Side-chain swaps in a minibinder for a Chloroflexus NifU domain protein

The target is the NIF system FeS cluster assembly NifU N-terminal domain-containing protein from Chloroflexus.

Target sequence: MFWPVVYSFPLSRHSLTPMTHLDIIDRLLDHYRRPRHYGELADAVTYTIGVPECSDTLTVYLRATPDRHLEALQFTGQGCSVSMGTASIVIEQLQGATLADLLALDEAAAVNIVGAEIMQARPRCATLVFSALKAAARLVDRPADR

Starting binder sequence: SRDRREFFNRIKRYAKKPEERQRLHEYQIIANAYGDADAKNFPVLFTRVAGRAVEPMLSPETVERLQEAIDRFERGEVTEQEVEEAIDEAVKRQ

This is the structural model for those sequences.
């Protein structure tokens, strides 16, 4: 699985110019305006999560193969540019990933997407999609009994 | 420090086109996150985001001057308020 970290810092190479904060913001707003893999998905494991302090809501739709690869991953929601933009970036990059990859998402991945400053100021918005994806991944094997 | 949220509301009043107001709203969300943080660099980041938000409303010459003002704020040569006032005047005149 390849994170976008290669564009900002730790993964690869020899970036002579780190991404600016404006580059991070431009990507967030592009994904907010034109979300990738947006829409409901039939016959999928779904999970909806919100941020208690605001009206942000996010629903993820996940379908996995028997060997635990993601067959489809989509989302819908309403919220601010941080939560919705981050959701779009993450979901685009997780296409073709595994359920284990979803369960491994952490704060470092969020920092690589939104930067340390946004993560410090809006941690719940920046990690909303991670919480939804982890919950959905756990449901694939053990759907709620009721 | 006092009214970063009011800054964007004021600038939106000068925007004449719906797409300009929508852009300002989108950038306001991010700028407010930077402004709410209490870290050393967040005021500079707020002014950079605010400057970026208004760029399509301004001439290239005005954008260059505002970028220089923000750089001077980062160096401690002017205040955040002076940069916000420069952005306000630039947008009002456009």
């Amino acid at each position: 699985m390849f994170w976008p970290v290669v564009y900002s810092f730790p993964l690869s190479r020899h970036s002579l110019t780190p991404m600016t904060h404006l580059d991070i913001i431009d990507r967030l707003l592009d994904h907010y305006r034109r979300p990738r893999h947006y829409g409901e998905l039939a016959d999928a494991v779904t999970y909806t999560i919100g941020v208690p302090e605001c009206s942000d809501t996010l629903t993820v739709y996940l379908r996995a193969t028997p060997d635990r690869h993601l067959e489809a991953l989509q989302f819908t929601g309403q919220g601010c540019s941080v939560s919705m933009g981050t959701a779009s970036i993450v979901i685009e990059q997780l296409q073709g990933a595994t359920l284990a990859d979803l369960l491994a998402l952490d704060e470092a991945a969020a920092v690589n997407i939104v930067g340390a400053e946004i993560m410090q100021a809006r941690p719940r918005c920046a990690t909303l999609v991670f919480s939804a994806l982890k919950a959905a991944a756990r449901l694939v094997d053990r759907p709620a009994d009721r | 420090s006092r009214d970063r949220r009011e800054f964007f509301n004021r600038i939106k009043r000068y925007a004449k086109k719906p797409e300009e107001r929508q852009r300002l709203h989108e950038y306001q969300i991010i700028a407010n996150a930077y402004g709410d943080a209490d870290a050393k660099n967040f005021p500079v980041l707020f002014t950079r985001v605010a400057g970026r938000a208004v760029e399509p409303m301004l001439s290239p010459e005005t954008v260059e001057r505002l970028q220089e003002a923000i750089d001077r704020f980062e160096r401690g040569e002017v205040t955040e308020q002076e940069v916000e006032e420069a952005i306000d005047e630039a947008v009002k005149r456009q």

Every structure and binding effect described here is a computed prediction, not a laboratory measurement.

Is a design with the binder swaps A33I and D36E worth pursuing? Yes, it is predicted to bind far better than the start. On the binder's second helix, A33 rests against target R122, while the larger isoleucine also reaches target I118. E36 keeps the salt bridge that D36 makes with target R122. The added hydrophobic packing plausibly helps, though neither swap can take the credit alone. This design becomes the template, the best so far, on which further swaps are made.

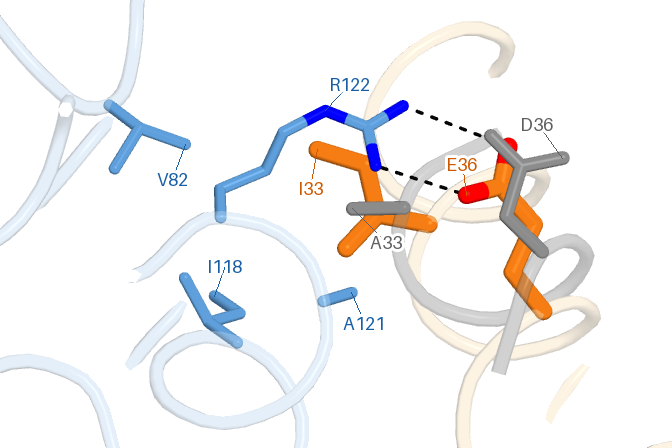
A33I and D36E beside target I118 and R122, with old side chains gray, new ones orange and target residues blue. Each close-up shows one of several predicted models, with close polar atoms joined by dashes; some don't hold up in repeat predictions, and the text doesn't count them.

Does V49Q undermine what the template already does well? Yes, predicted binding is far worse. V49, on the binder's third helix, only grazes target L22 and I25, yet with glutamine there the binder cannot be placed reliably. A longer, polar side chain may be hard to accommodate beside those hydrophobic residues.

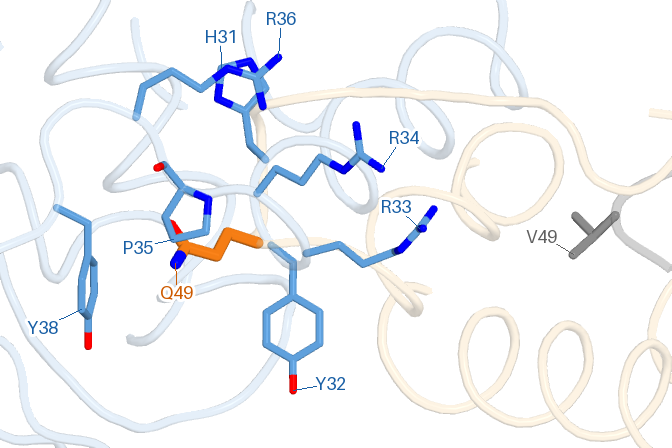
V49Q laid onto the template's pose, with target Y32, R33 and R34 among the residues drawn.

Does the I30L design hold on to the target more tightly? Seemingly not; its predicted grip stays similar. On the second helix, leucine keeps isoleucine's contacts with target I25 and L29 and adds L28, while binder L45 picks up target L22. However, binder E26 stops packing against target R33, and binder E36 loses its salt bridge. The gains and losses may cancel, and the template keeps I30.

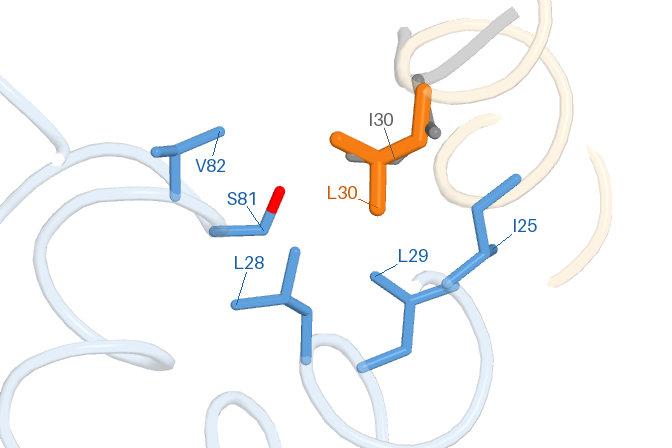
I30L beside target I25, L28 and L29.

Compare the E36R design with the template: which binds more tightly? The template does, by a wide predicted margin. Binder E36 pairs with target R122, whereas arginine finds no lasting partner. Reversing the charge removes an attraction and probably introduces repulsion.

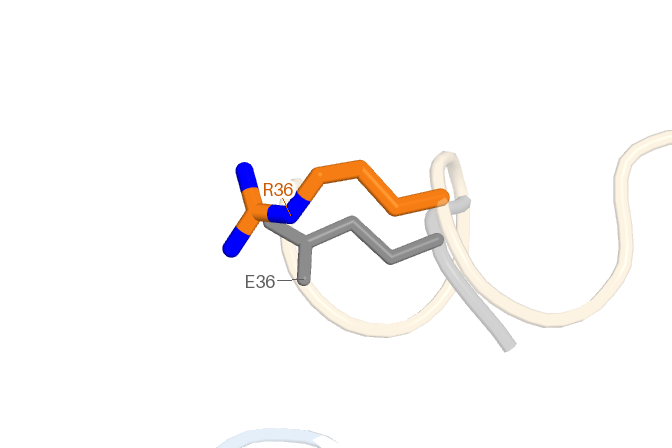
E36R with the old binder laid onto the new pose, and no target residue near enough to draw.

Would I30W together with E36R make the binder better? Probably not; it looks far worse, with no dependable bound structure. Tryptophan may be too bulky where binder I30 meets target I25 and L29. But E36R is very damaging alone, so this design says little about tryptophan itself.

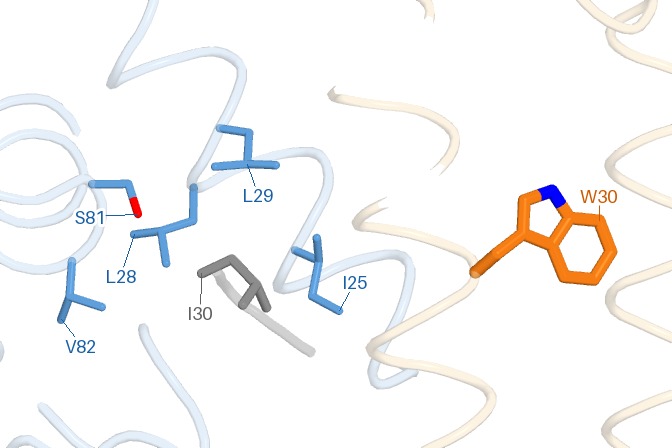
I30W laid onto the template's pose, beside target I25, L28 and L29.

Does the binder bind better with I30N and R48I? No, it is predicted to do far worse, and its position on the target is uncertain. Asparagine puts a polar amide where binder I30 covers hydrophobic target I25 and L29. On the third helix, isoleucine shortens the side chain that lies against target L22. Either change could be responsible.

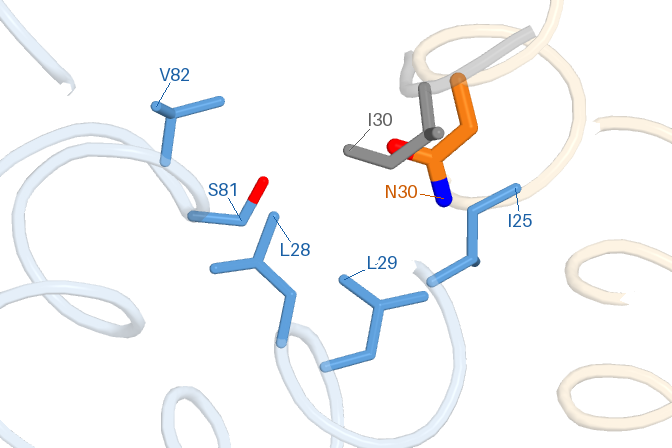
I30N set on the template's pose, near target I25, L28 and L29.

Is the design with R48L and R52Y worth pursuing? No, its computed binding is far worse. Both binder arginines lean on target L22 in the template, and R52 also forms a salt bridge with target D26. No trustworthy complex emerges after the swaps. Tyrosine cannot supply that positive charge, which is a likely cost, although R48L may contribute.

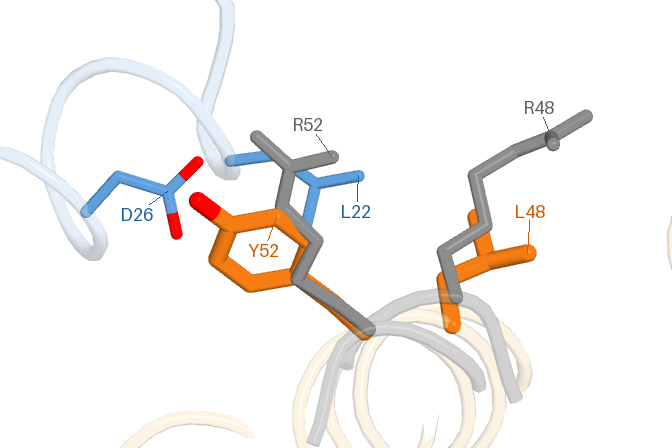
R48L and R52Y laid onto the template's pose, beside target L22 and D26.

Do I30V and L45Y undermine what the template does well? Yes, severely, according to the prediction, which settles on no clear binding arrangement. Valine trims a carbon from the side chain facing target I25 and L29. Tyrosine adds a large ring on the third helix, where binder L45 meets target H21. One may leave a gap, or the other may crowd the interface.

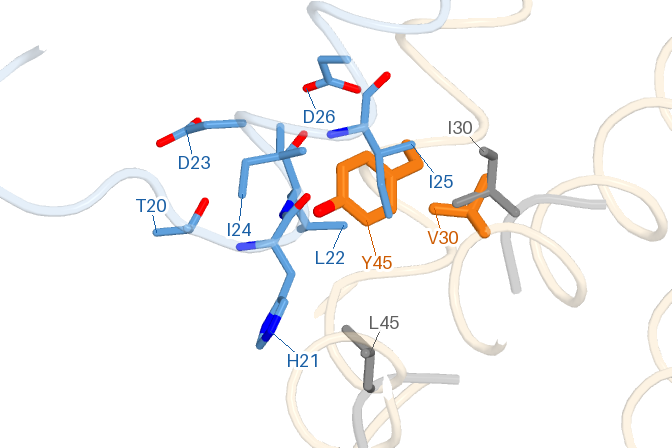
I30V and L45Y set on the template's pose, with target H21, L22 and I25.

Does the design with Y34S and D38Y hold on more tightly? Seemingly not; its modelled grip loosens greatly. Y34, on the binder's second helix, spans target H21, I25, E117 and I118, whereas serine offers only a hydrogen bond to H21. In the binder's loop, D38Y removes a negative charge near target E117 but makes no stable contact. Binder I30 gains target I118, yet the loss of the ring at position 34 probably outweighs any benefit.

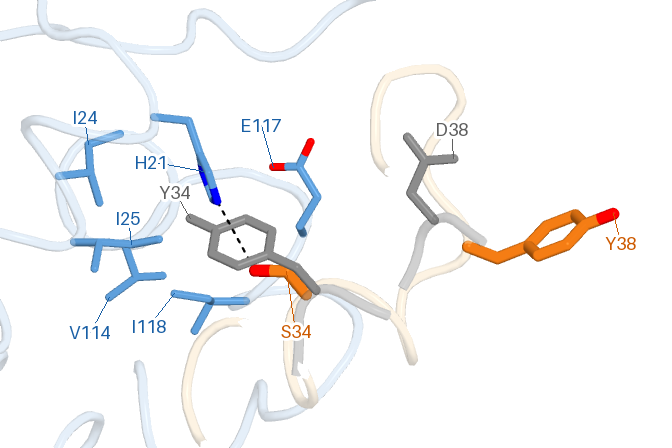
Y34S and D38Y with target H21, I25, E117 and I118.

Set the Y34F design beside the template: which binds more tightly? The template is predicted to. Phenylalanine touches the same target residues, H21, I25, E117 and I118, so the contacts do not explain the decline. The hydroxyl seems to contribute something beyond the ring's packing.

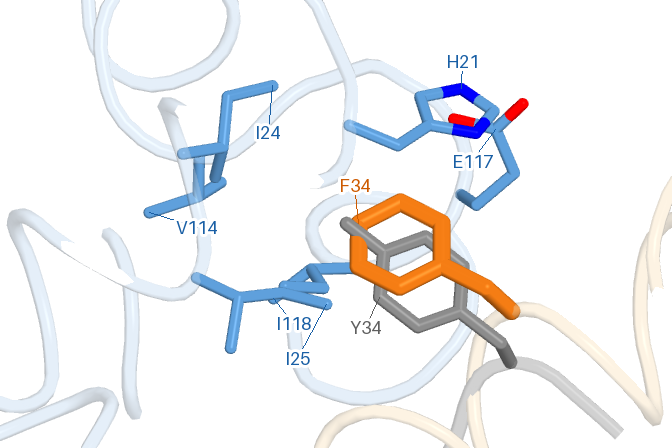
Y34F among target H21, I25, E117 and I118.

Would I33F make the binder better? Probably not; it looks far worse. Binder I33 fits against target I118 and R122, but phenylalanine leaves the complex unresolved. Both side chains are hydrophobic, so the trouble is probably the size and shape of the rigid ring.

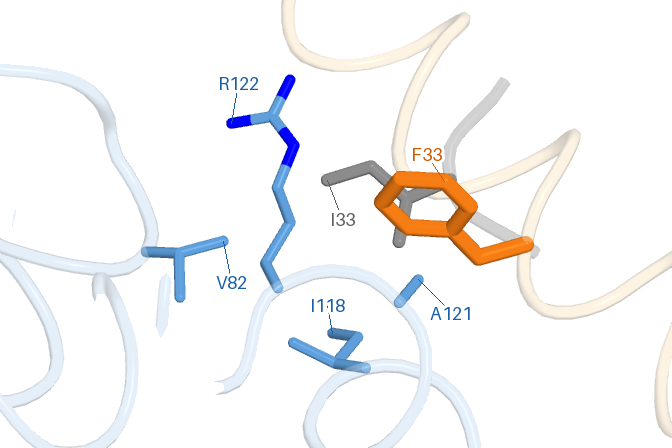
I33F beside target V82, I118, A121 and R122.

Does the binder bind the target better with I29H? Yes, predicted binding improves. In the template, I29 on the second helix has no consistent contact with the target, while histidine just brushes target C80 and S81. Binder D38 also no longer sits close to the like charge of target E117. A polar ring may suit this spot, though such light contacts explain little. This design becomes the template, carrying H29 along with I33 and E36.

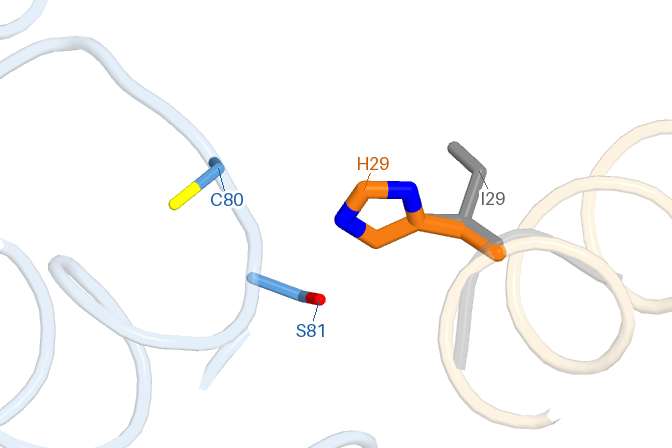
I29H beside target C80 and S81.

Is the A37M design worth pursuing? No, it is expected to bind worse. A37, on the binder's second helix, sits against target E117, and methionine extends that contact to target Q120 and A121. Touching more residues need not help: confining a flexible, hydrophobic chain on a partly polar surface may cost more than it returns.

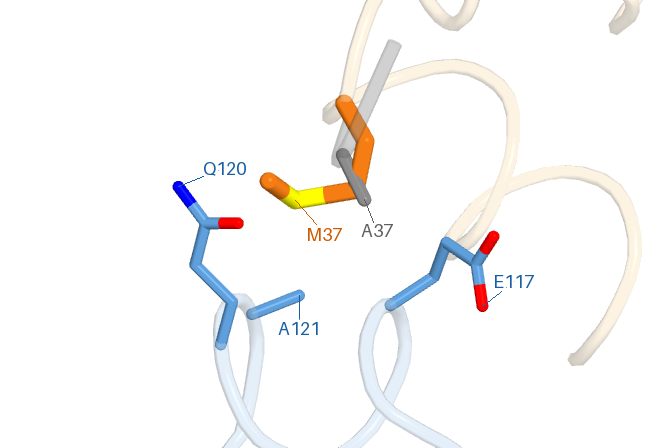
A37M beside target E117, Q120 and A121.

Do Y27L and R52K undermine the template's strengths? Yes, computed binding falls sharply, and no convincing placement remains. Y27, on the binder's second helix, covers target I25 and L29 and hydrogen bonds to target D26, which also pairs with binder R52. Leucine cannot make that hydrogen bond, and lysine keeps the charge but lacks arginine's broad, forked tip. Together they may weaken the hold around target D26.

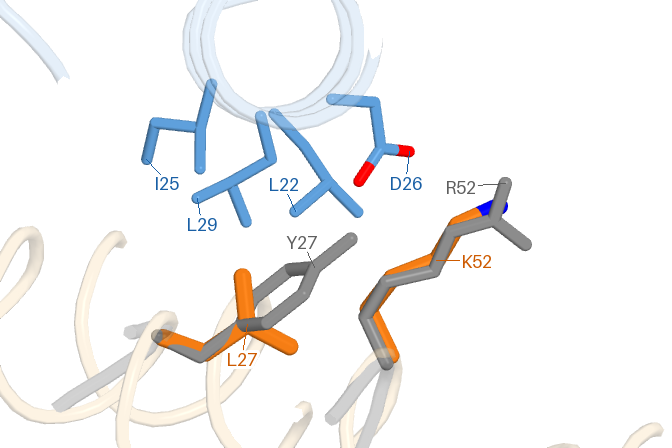
Y27L and R52K with target L22, I25, D26 and L29.

Does the design with R23Y and I33W hold on more tightly? Seemingly not; its predicted grip is far looser and its bound position doubtful. Replacing R23 on the binder's second helix removes a positive charge near target R33, which ought to ease repulsion. Tryptophan, however, brings a large ring to where binder I33 meets target I118 and R122. Crowding there would agree with I33F, but R23Y is not tested alone.

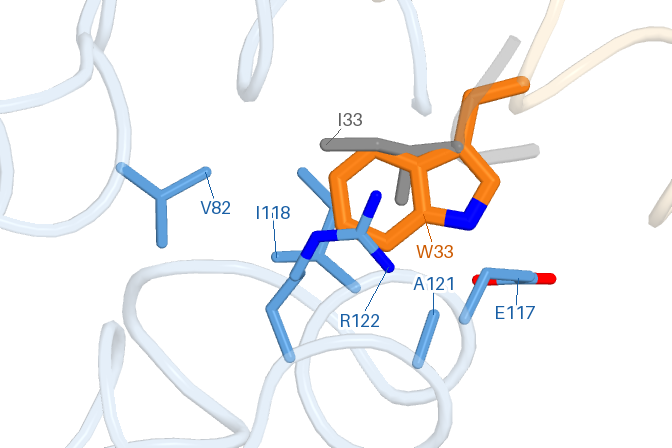
I33W beside target V82, I118, A121 and R122.

Compare the design carrying E26D and I33E with the template: which binds more tightly? The prediction strongly favors the template and gives the variant no reliable fit. E26, on the binder's second helix, lies along target L29, Y32 and R33 and forms a salt bridge with that arginine, which the shorter aspartate may struggle to reach. Glutamate at binder position 33 could in principle pair with target R122, but it would also put a charge against hydrophobic target I118.

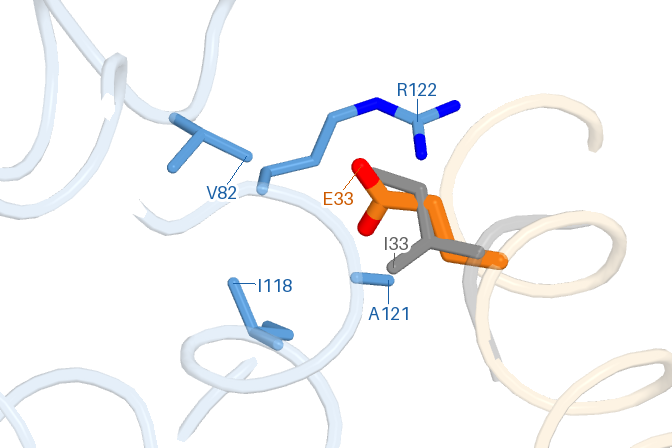
I33E laid onto the template's pose, near target I118 and R122.

The best design of the series carries I29H, A33I and D36E, and is predicted to bind far better than the start.

Its sequence: SRDRREFFNRIKRYAKKPEERQRLHEYQHIANIYGEADAKNFPVLFTRVAGRAVEPMLSPETVERLQEAIDRFERGEVTEQEVEEAIDEAVKRQ

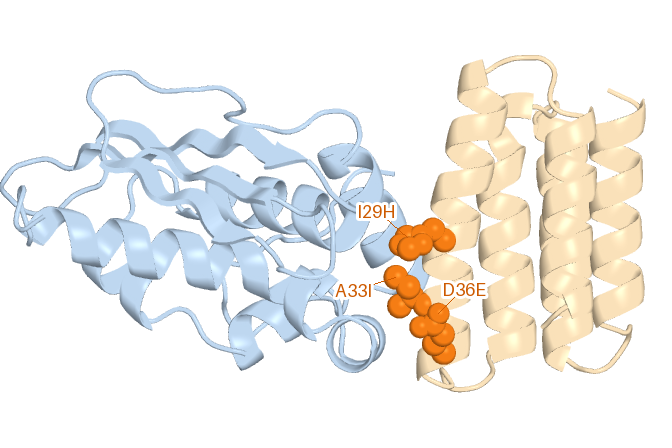
The final complex, with the target pale blue, the binder pale orange and the side chains changed by I29H, A33I and D36E as orange spheres.

What, then, does this target want from a binder? The predictions favor a hydrophobic center supplied by the binder's second helix, with Y27, I30, I33 and Y34 covering target I25, L29 and I118. Position 30 accepts isoleucine or leucine, isoleucine fares best of the residues tried at 33, and tyrosine beats phenylalanine at 34. From the third helix, binder L45 and R48 rest on target H21 and L22.

Around that center, the favored designs match charges: binder E26 with target R33, binder E36 with target R122, and binder R52 with target D26. Histidine is preferred to isoleucine at binder position 29, near target C80 and S81. Single swaps in the binder argue against arginine at 36, an aromatic ring at 33, methionine at 37 and glutamine at 49. The case for keeping binder E26, Y27, L45, R48 and R52 is less direct, because each is changed only alongside another residue.